Target: Calx-beta domain-containing protein from Bacteroidia, possibly a single domain of it: MKKIIVMLLALVALCGCQKEEFEGFDMPFVKVTTTTGASQTVVLSNVNNINTYVVSVSSKMLTTALVVNYEIVVGDGLQEGVDYELVTTGNQLTFEPGIYDMPIRIKWLAHPVDETKDNTLTIRLTGNSQNLHLGVPGPDGLQKQLVIEKKN

Starting binder: QDPEERAAYNAAEQFLVYFYYKFKIESDEEIREVVDAVFRAFGLDPDNEQYRQQFINLLKEFRRSQ

Structure prediction before any mutation:
């Protein structure tokens, strides 16, 4: 058995009586990913499709609504109305108590990109009403943004 | 959204986030083993492929960041 698995099982055993309420590690955060949990993805330039991306809350059950702010940052190779359309508009999402996931939908348009330009669209979390951490706690801020590259 | 299953998912995610930097995960097989162990420990449905893939991708991002 690998050292990492032995250590993981030992830590789980220490927490085993509290698995339904894992209160010792309450580090609430918000994240943005694909539906499979990736923070980087590719869309093909020859397909028209509405894609769903997900902003999620990792926390205990909310007692009041959580407002999460985000921005859409677009590289110089993509143009709204030509390469994509924002189906979800605005710059914030509201999570009522009991809601942990909210969609951001983007319609990708079939139109070739200039490979010499920045053909990315980034969904970036910028703040929230309860001071939850942006992205996964830790040095790298994982999943605080989702980078979507449009490729030929 | 099943609130009890979501609470178990959130607890498992918090555990992984807290303890990830104490481990060195080197292979996709180690990732699957960790995800399986966490599913058992937190009582997640072993057939929930969406949650499984989400934890797999979380651990892959942790590995990439090391």
């Amino acid at each position: 058995m690998k050292k990492i698995i032995v250590m993981l099982l030992a830590l789980v055993a220490l927490c085993g009586c509290q698995k339904e309420e894992f209160e010792g590690f309450d580090m609430p955060f918000v994240k943005v990913t694909t539906t499979t949990g990736a923070s980087q993805t590719v869309v093909l330039s020859n397909v028209n499709n509405i894609n769903t991306y997900v902003v999620s809350v990792s926390s205990k059950m909310l007692t009041t609504a959580l407002v999460v702010n985000y921005e859409i940052v677009v590289g110089d190779g993509l143009q709204e109305g030509v390469d994509y359309e924002l189906v979800t508009t605005g710059n914030q999402l509201t999570f009522e108590p009991g809601i942990y996931d909210m969609p951001i939908r983007i319609k990708w348009l079939a139109h070739p990109v200039d490979e010499t330009k920045d053909n990315t669209l980034t969904i970036r979390l910028t703040g929230n009403s309860q001071n939850l951490h942006l992205g996964v706690p830790g040095p790298d801020g994982l999943q605080k943004q989702l980078v979507i590259e449009k490729k030929n | 959204q099943d609130p009890e299953e979501r609470a178990a998912y959130n607890a498992a995610e918090q555990f992984l986030v807290y303890f990830y930097y104490k481990f060195k995960i080197e292979s996709d097989e180690e990732i699957r083993e960790v995800v399986d162990a966490v599913f058992r420990a937190f009582g997640l449905d072993p057939d929930n492929e969406q949650y499984r893939q989400q934890f797999i991708n979380l651990l892959k991002e942790f590995r990439r960041s090391q």

All structures and binding effects described here are computed predictions, not measurements.

## Round 1

What does Q14H/Y21R, in the binder's first helix, do to binding?

Prediction: The pair is predicted to strengthen binding and becomes the running best. His14 keeps the glutamine's hydrogen bonds to target Met27 and Ser58, adds one to the Ser58 backbone, and extends its packing to Asp26, Phe29 and Ser58. Arg21 gives up the tyrosine's contact with target Pro139. The histidine's closer fit may explain the gain, but neither mutation is tested alone.

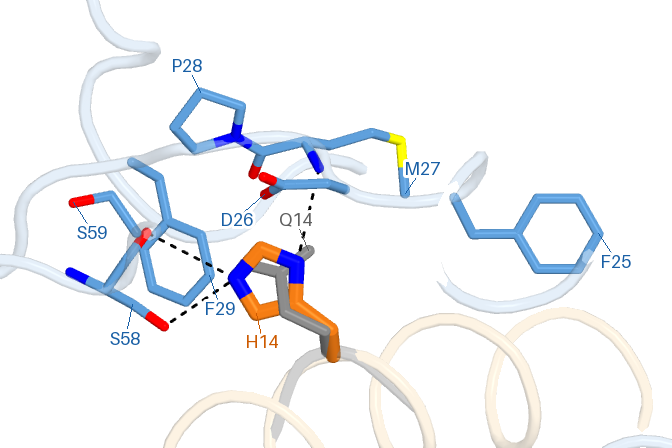
Q14H near target Met27, Phe29 and Ser58, with the old side chain gray, the new one orange and target residues blue. Throughout, dashed lines are the polar contacts of just the one model drawn; the text follows the consensus of the predictions, so the two can differ.

## Round 2

How does a larger ring at the same position, H14Y, compare?

Prediction: Predicted affinity is much lower, so His14 stays. Tyr14 hydrogen-bonds to the backbone of target Ser58 and Ser59 but leaves Asp26, Met27 and Phe29. The longer side chain probably cannot settle where histidine does.

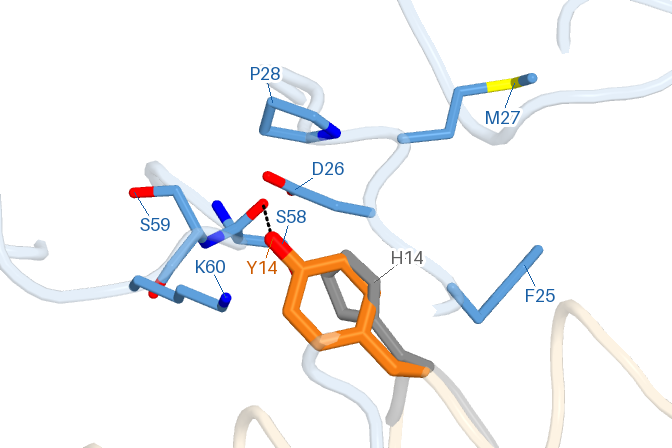
H14Y beside target Met27, Pro28, Ser58 and Ser59.

## Round 3

What follows from N10L/V17Y, both in the first helix?

Prediction: Binding is predicted to weaken sharply, and both are discarded. Leu10 rests against target Ser58, but its nonpolar side chain cannot replace the asparagine's hydrogen bond to the Ser59 backbone. Tyr17 reaches target Pro137 as well as Val136, while binder His14 loses its bond to the Ser58 backbone. Either mutation could be responsible.

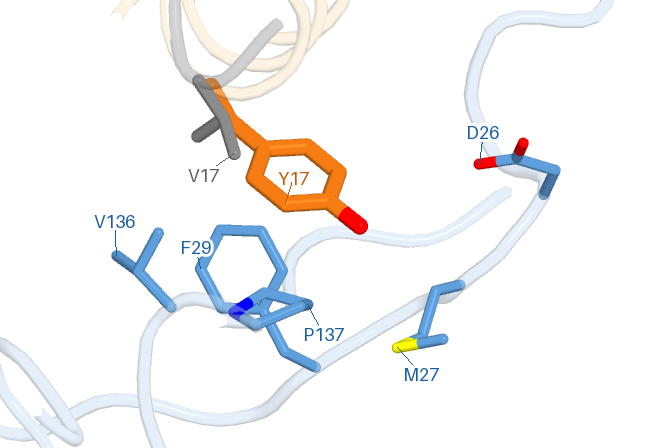
V17Y with target Phe29, Val136 and Pro137.

## Round 4

Does a more polar ring late in the first helix, F23H, matter?

Prediction: Predicted affinity is about the same, and the running best keeps Phe23. The side chain trades target Met7 for Met1, and binder Glu33 gains a salt bridge to target Lys2. These contacts may offset lost packing against target Ile4 and Leu11.

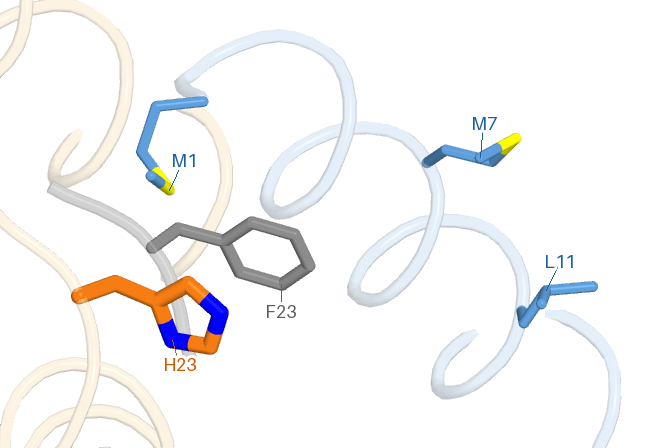
F23H with target Met1, Met7 and Leu11.

## Round 5

What if F23N removes that ring altogether?

Prediction: Modelled binding hardly changes, and the mutation is not kept. Asn23 leaves target Met7 and only grazes Lys2, while other binder residues pick up target Ile5 and Leu9. With two polar replacements tolerated, Phe23's packing appears dispensable.

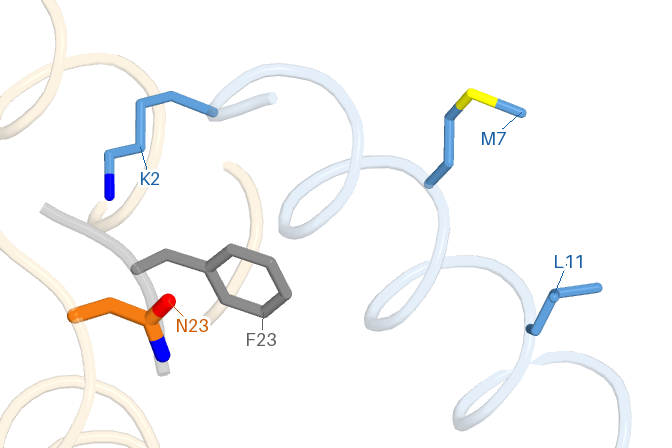
F23N with target Lys2, Met7 and Leu11.

## Round 6

How does the first helix respond to H14W?

Prediction: Tryptophan is predicted to weaken binding greatly, so His14 remains. Trp14 retains the hydrogen bonds to target Ser58 and spreads onto Ser59 and Lys60, but loses Met27. Binder Tyr9 also loses its bond to target Lys31. Together with H14Y, this suggests that large rings fit the site poorly, however much surface they touch.

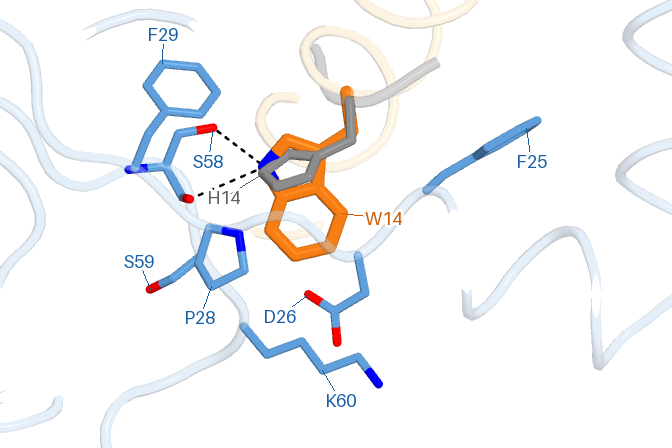
H14W among target Phe29, Ser58, Ser59 and Lys60.

## Round 7

What is the effect of A41M/E61A, in the second and third helices?

Prediction: Predicted affinity holds roughly level, and neither is carried forward. Met41 adds target Leu8 to the alanine's contact with Val12. Ala61 gives up the glutamate's hydrogen bonds to target Ser39 and just brushes Leu142. A gain and a loss may cancel, or both may matter little.

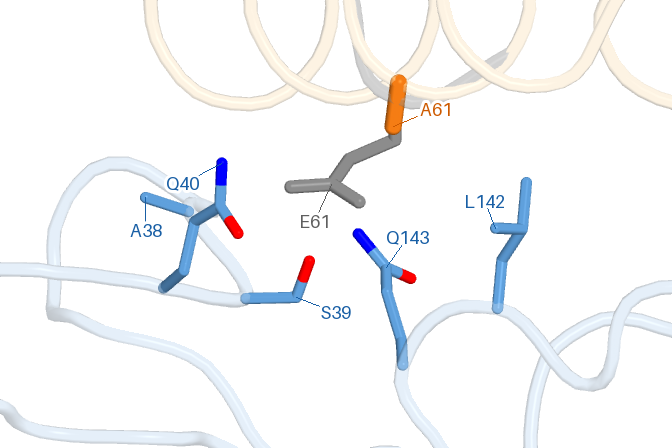
E61A near target Ser39, Leu142 and Gln143.

## Round 8

How does R6N/R21M/Q53Y, spanning the first and third helices, fare?

Prediction: Expected affinity is far lower, and the running best stands. Asn6 still lies against target Tyr100 but lacks the charge for arginine's salt bridge to Asp101. Tyr53 makes less contact with target Thr36 than glutamine does, and binder position 21 still has no stable partner. Binder His14 also loses target Asp26 and Met27. The missing salt bridge is a plausible cause, though it is not isolated.

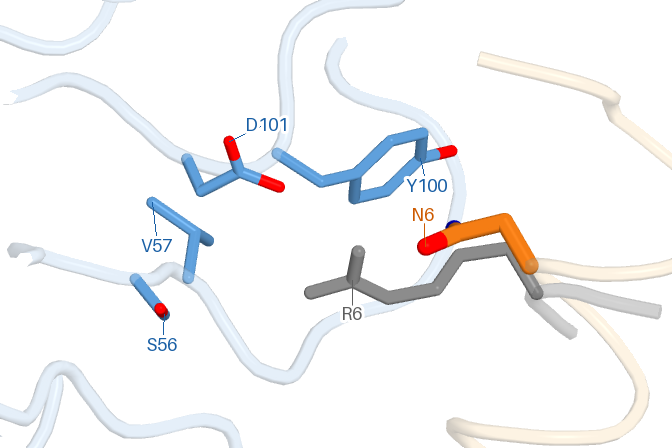
R6N beside target Tyr100 and Asp101.

## Round 9

What does shortening an acidic side chain in the second helix, E29D, do?

Prediction: No real change in binding is predicted, and Glu29 stays. The glutamate only skims target Met1, and aspartate finds no lasting partner, so there is probably little to lose here.

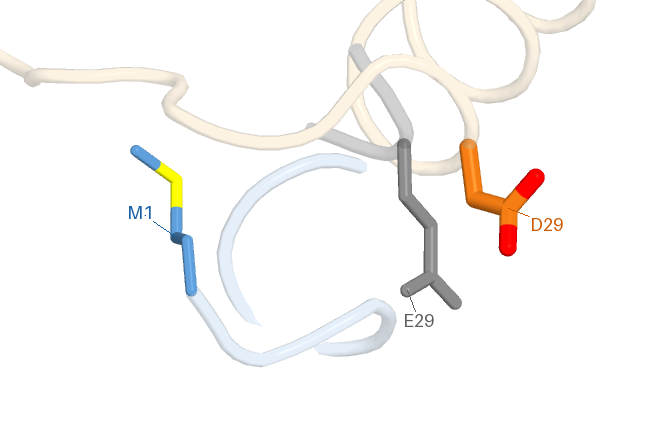
E29D near target Met1.

## Round 10

What comes of E13M/R21K/I25L, in the first helix and the following loop?

Prediction: The set is predicted to weaken binding severely and is dropped. Met13 still covers target Phe29 but forfeits the glutamate's salt bridge to Lys31 and hydrogen bond to Ser58. Lys21, like arginine, has no stable contact, and Leu25 keeps target Ile4. The polar losses at binder position 13 are thus the likeliest cause, although the other mutations may contribute.

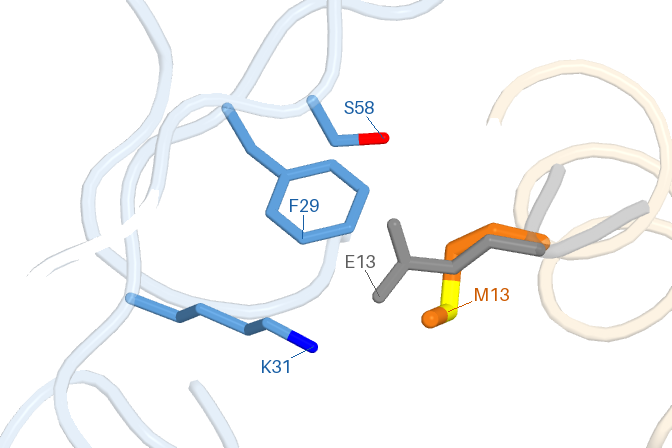
E13M with target Phe29, Lys31 and Ser58.

## Round 11

Does extra hydrophobic bulk in the first helix, A11I, alter binding?

Prediction: Computed affinity is essentially unchanged, so Ala11 is retained. Where alanine scarcely reaches target Phe22, isoleucine sits against Phe22, Gly24 and Phe25. However, binder Tyr9 and His14 lose hydrogen bonds to target Lys31 and Met27, respectively, which may cancel the benefit.

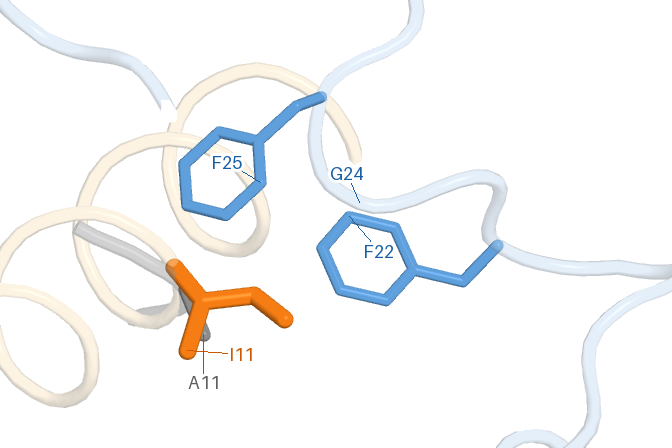
A11I beside target Phe22, Gly24 and Phe25.

## Round 12

What happens when E61Y puts an aromatic ring in the third helix?

Prediction: Predicted affinity falls steeply, and Glu61 stays. Tyr61 exchanges the hydrogen bonds to target Ser39 for one to Asp140 and leans on Leu142. Elsewhere, binder His14 loses target Phe29, and binder Asn57 loses target Gly37. Since the round 7 design tolerates losing the Ser39 bonds, the ring's bulk seems the likelier problem.

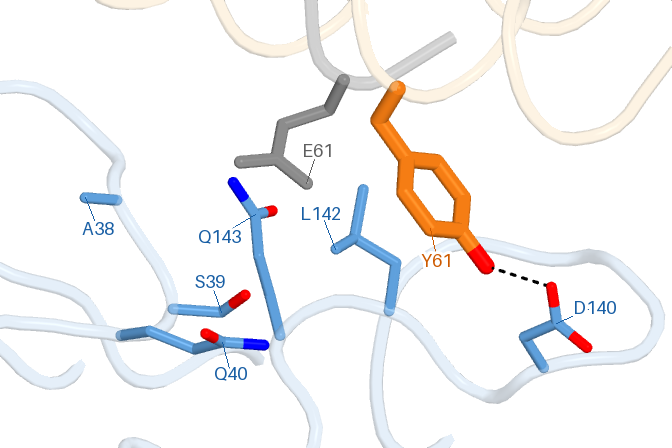
E61Y with target Ser39, Asp140 and Leu142.

## Round 13

How does swapping isomers in the third helix, L58I, turn out?

Prediction: Much weaker binding is predicted, and Leu58 is kept. Leucine lightly touches target Val136 and Gln143, and isoleucine only Gln143. Packing against target Ile5, Leu8 and Gly37 is lost elsewhere. The local contacts do not explain so large an effect.

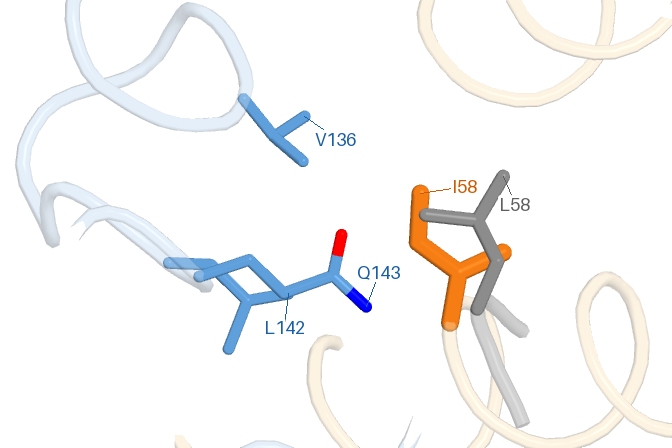
L58I near target Val136, Leu142 and Gln143.

## Round 14

What does N10H/Y18V/N57Y do across the first and third helices?

Prediction: This combination has far lower predicted affinity and is set aside. His10 lies against target Ser58 and Tyr100, and Tyr57 against target Thr36, Gly37 and Ala38, but the asparagines' hydrogen bonds to the Ser59 and Thr36 backbones are gone. Val18 keeps target Phe25. Added packing may be a poor substitute for those bonds, though no single mutation can be blamed.

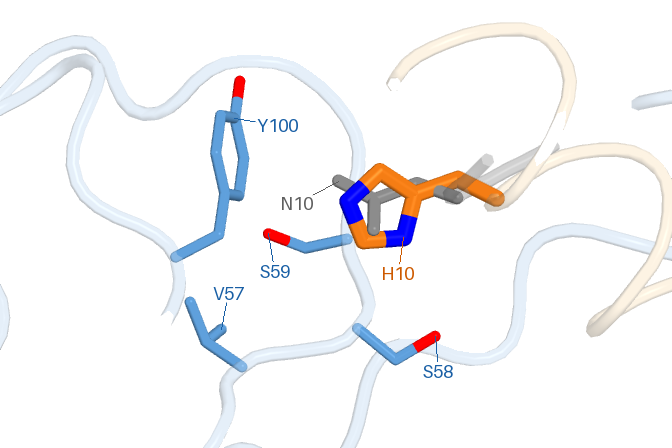
N10H with target Ser58, Ser59 and Tyr100.

## Round 15

What results from exchanging a ring for a flexible chain in the third helix, F62M?

Prediction: Predicted affinity is higher, and Met62 joins the running best. It keeps the phenylalanine's contact with target Leu142 but not Val136. Elsewhere, binder Glu29 and Glu33 gain salt bridges to target Lys2, binder Phe19 meets target Met7, and binder His14 loses its bond to target Met27. Methionine's flexibility may let the binder settle differently, but its own contacts do not explain the gain.

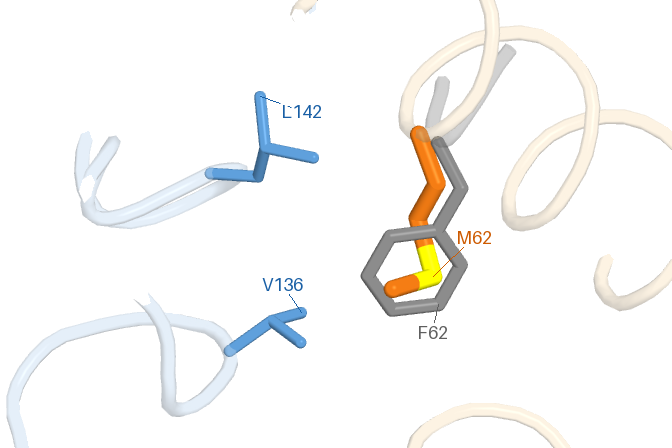
F62M beside target Val136 and Leu142.

## Round 16

How does A7E/V17I/A41K, in the first two helices, affect binding?

Prediction: The trio is predicted to strengthen binding, and all three are carried forward. Glu7 hydrogen-bonds to target Tyr100, where alanine has no stable contact. Ile17, one carbon larger than valine, spans target Phe29 and Val136. Lys41 trades a faint contact with target Val12 for faint ones around Gly16. The first two look the more useful, but their shares cannot be separated.

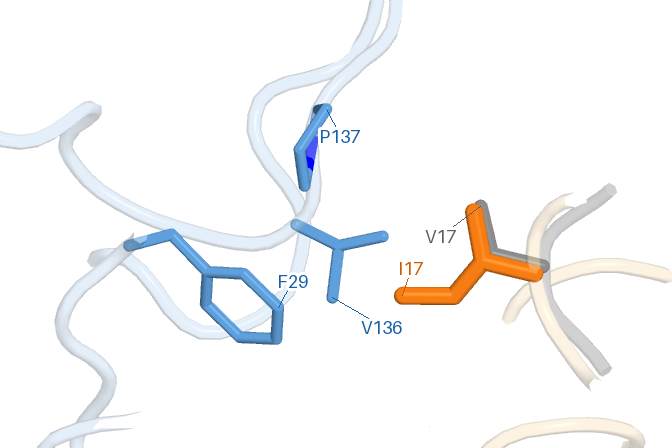
V17I with target Phe29, Val136 and Pro137.

## Round 17

What is the outcome of E13H/H14L/I17S, on one face of the first helix?

Prediction: Modelled binding is far weaker, leaving the running best unchanged. His13 makes a hydrogen bond to target Lys31 in place of the salt bridge, and neither it nor Leu14 bonds to target Ser58. Ser17 keeps target Val136 but loses Phe29. The combined loss of polar anchoring and hydrophobic cover probably accounts for the drop.

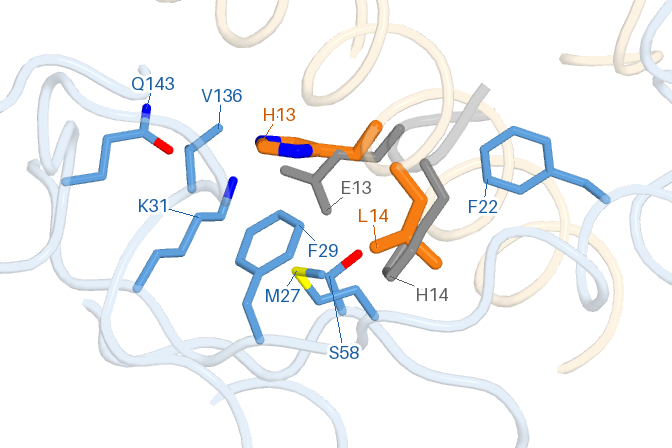
H14L and E13H among target Met27, Phe29, Lys31 and Ser58.

## Round 18

Where does E33D/K41R/L58N, in the second and third helices, lead?

Prediction: Affinity is predicted to be much lower, and none is kept. Arg41 and Asn58 turn glancing contacts into hydrogen bonds, to the target's Gly16 backbone and Gln143 respectively. Asp33 loses target Ile4, and other binder residues lose packing against target Leu11, Thr36 and Gly37. Given L58I, Leu58 may help hold the binder's shape, but this round does not isolate it.

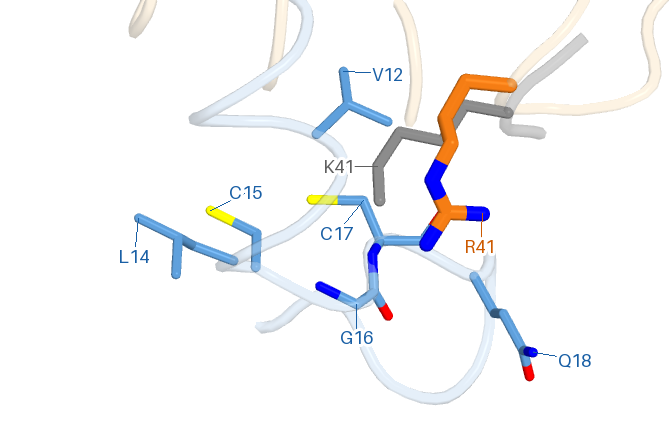
K41R near target Cys15, Gly16 and Gln18.

## What the predictions favor

The overall best is the round 16 design, which carries A7E/Q14H/V17I/Y21R/A41K/F62M. Its predicted affinity is far higher than the starting binder's, and its interface is modelled with confidence.

Final sequence: QDPEEREAYNAAEHFLIYFYRKFKIESDEEIREVVDAVFRKFGLDPDNEQYRQQFINLLKEMRRSQ

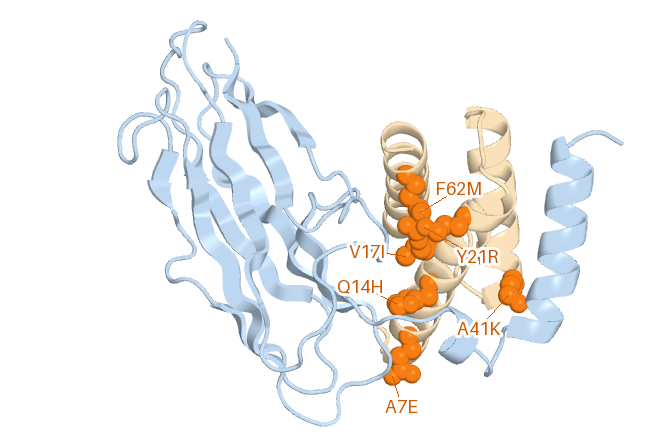
The final complex, with the target pale blue, the binder pale orange and side chains that differ from the start as orange spheres.

The predictions favor an interface carried by the binder's first helix. The clearest preference is for histidine at position 14, a compact polar ring that bonds to target Ser58 while fitting against Met27 and Phe29. Evidence from combined mutations also favors a positive Arg6 opposite target Asp101, a negative Glu13 opposite target Lys31, hydrogen bonds from Asn10 and Glu7 to target Ser59 and Tyr100, and a medium hydrophobic Ile17 against target Phe29 and Val136.

In the binder's third helix, they favor leucine at 58 and methionine at 62, the latter against target Leu142. Binder positions 11, 23 and 29 tolerate the replacements tried. The changes to avoid are large rings at 14, tyrosine at 61, isoleucine at 58 and, more tentatively, trading the first helix's salt bridges and hydrogen bonds for packing alone.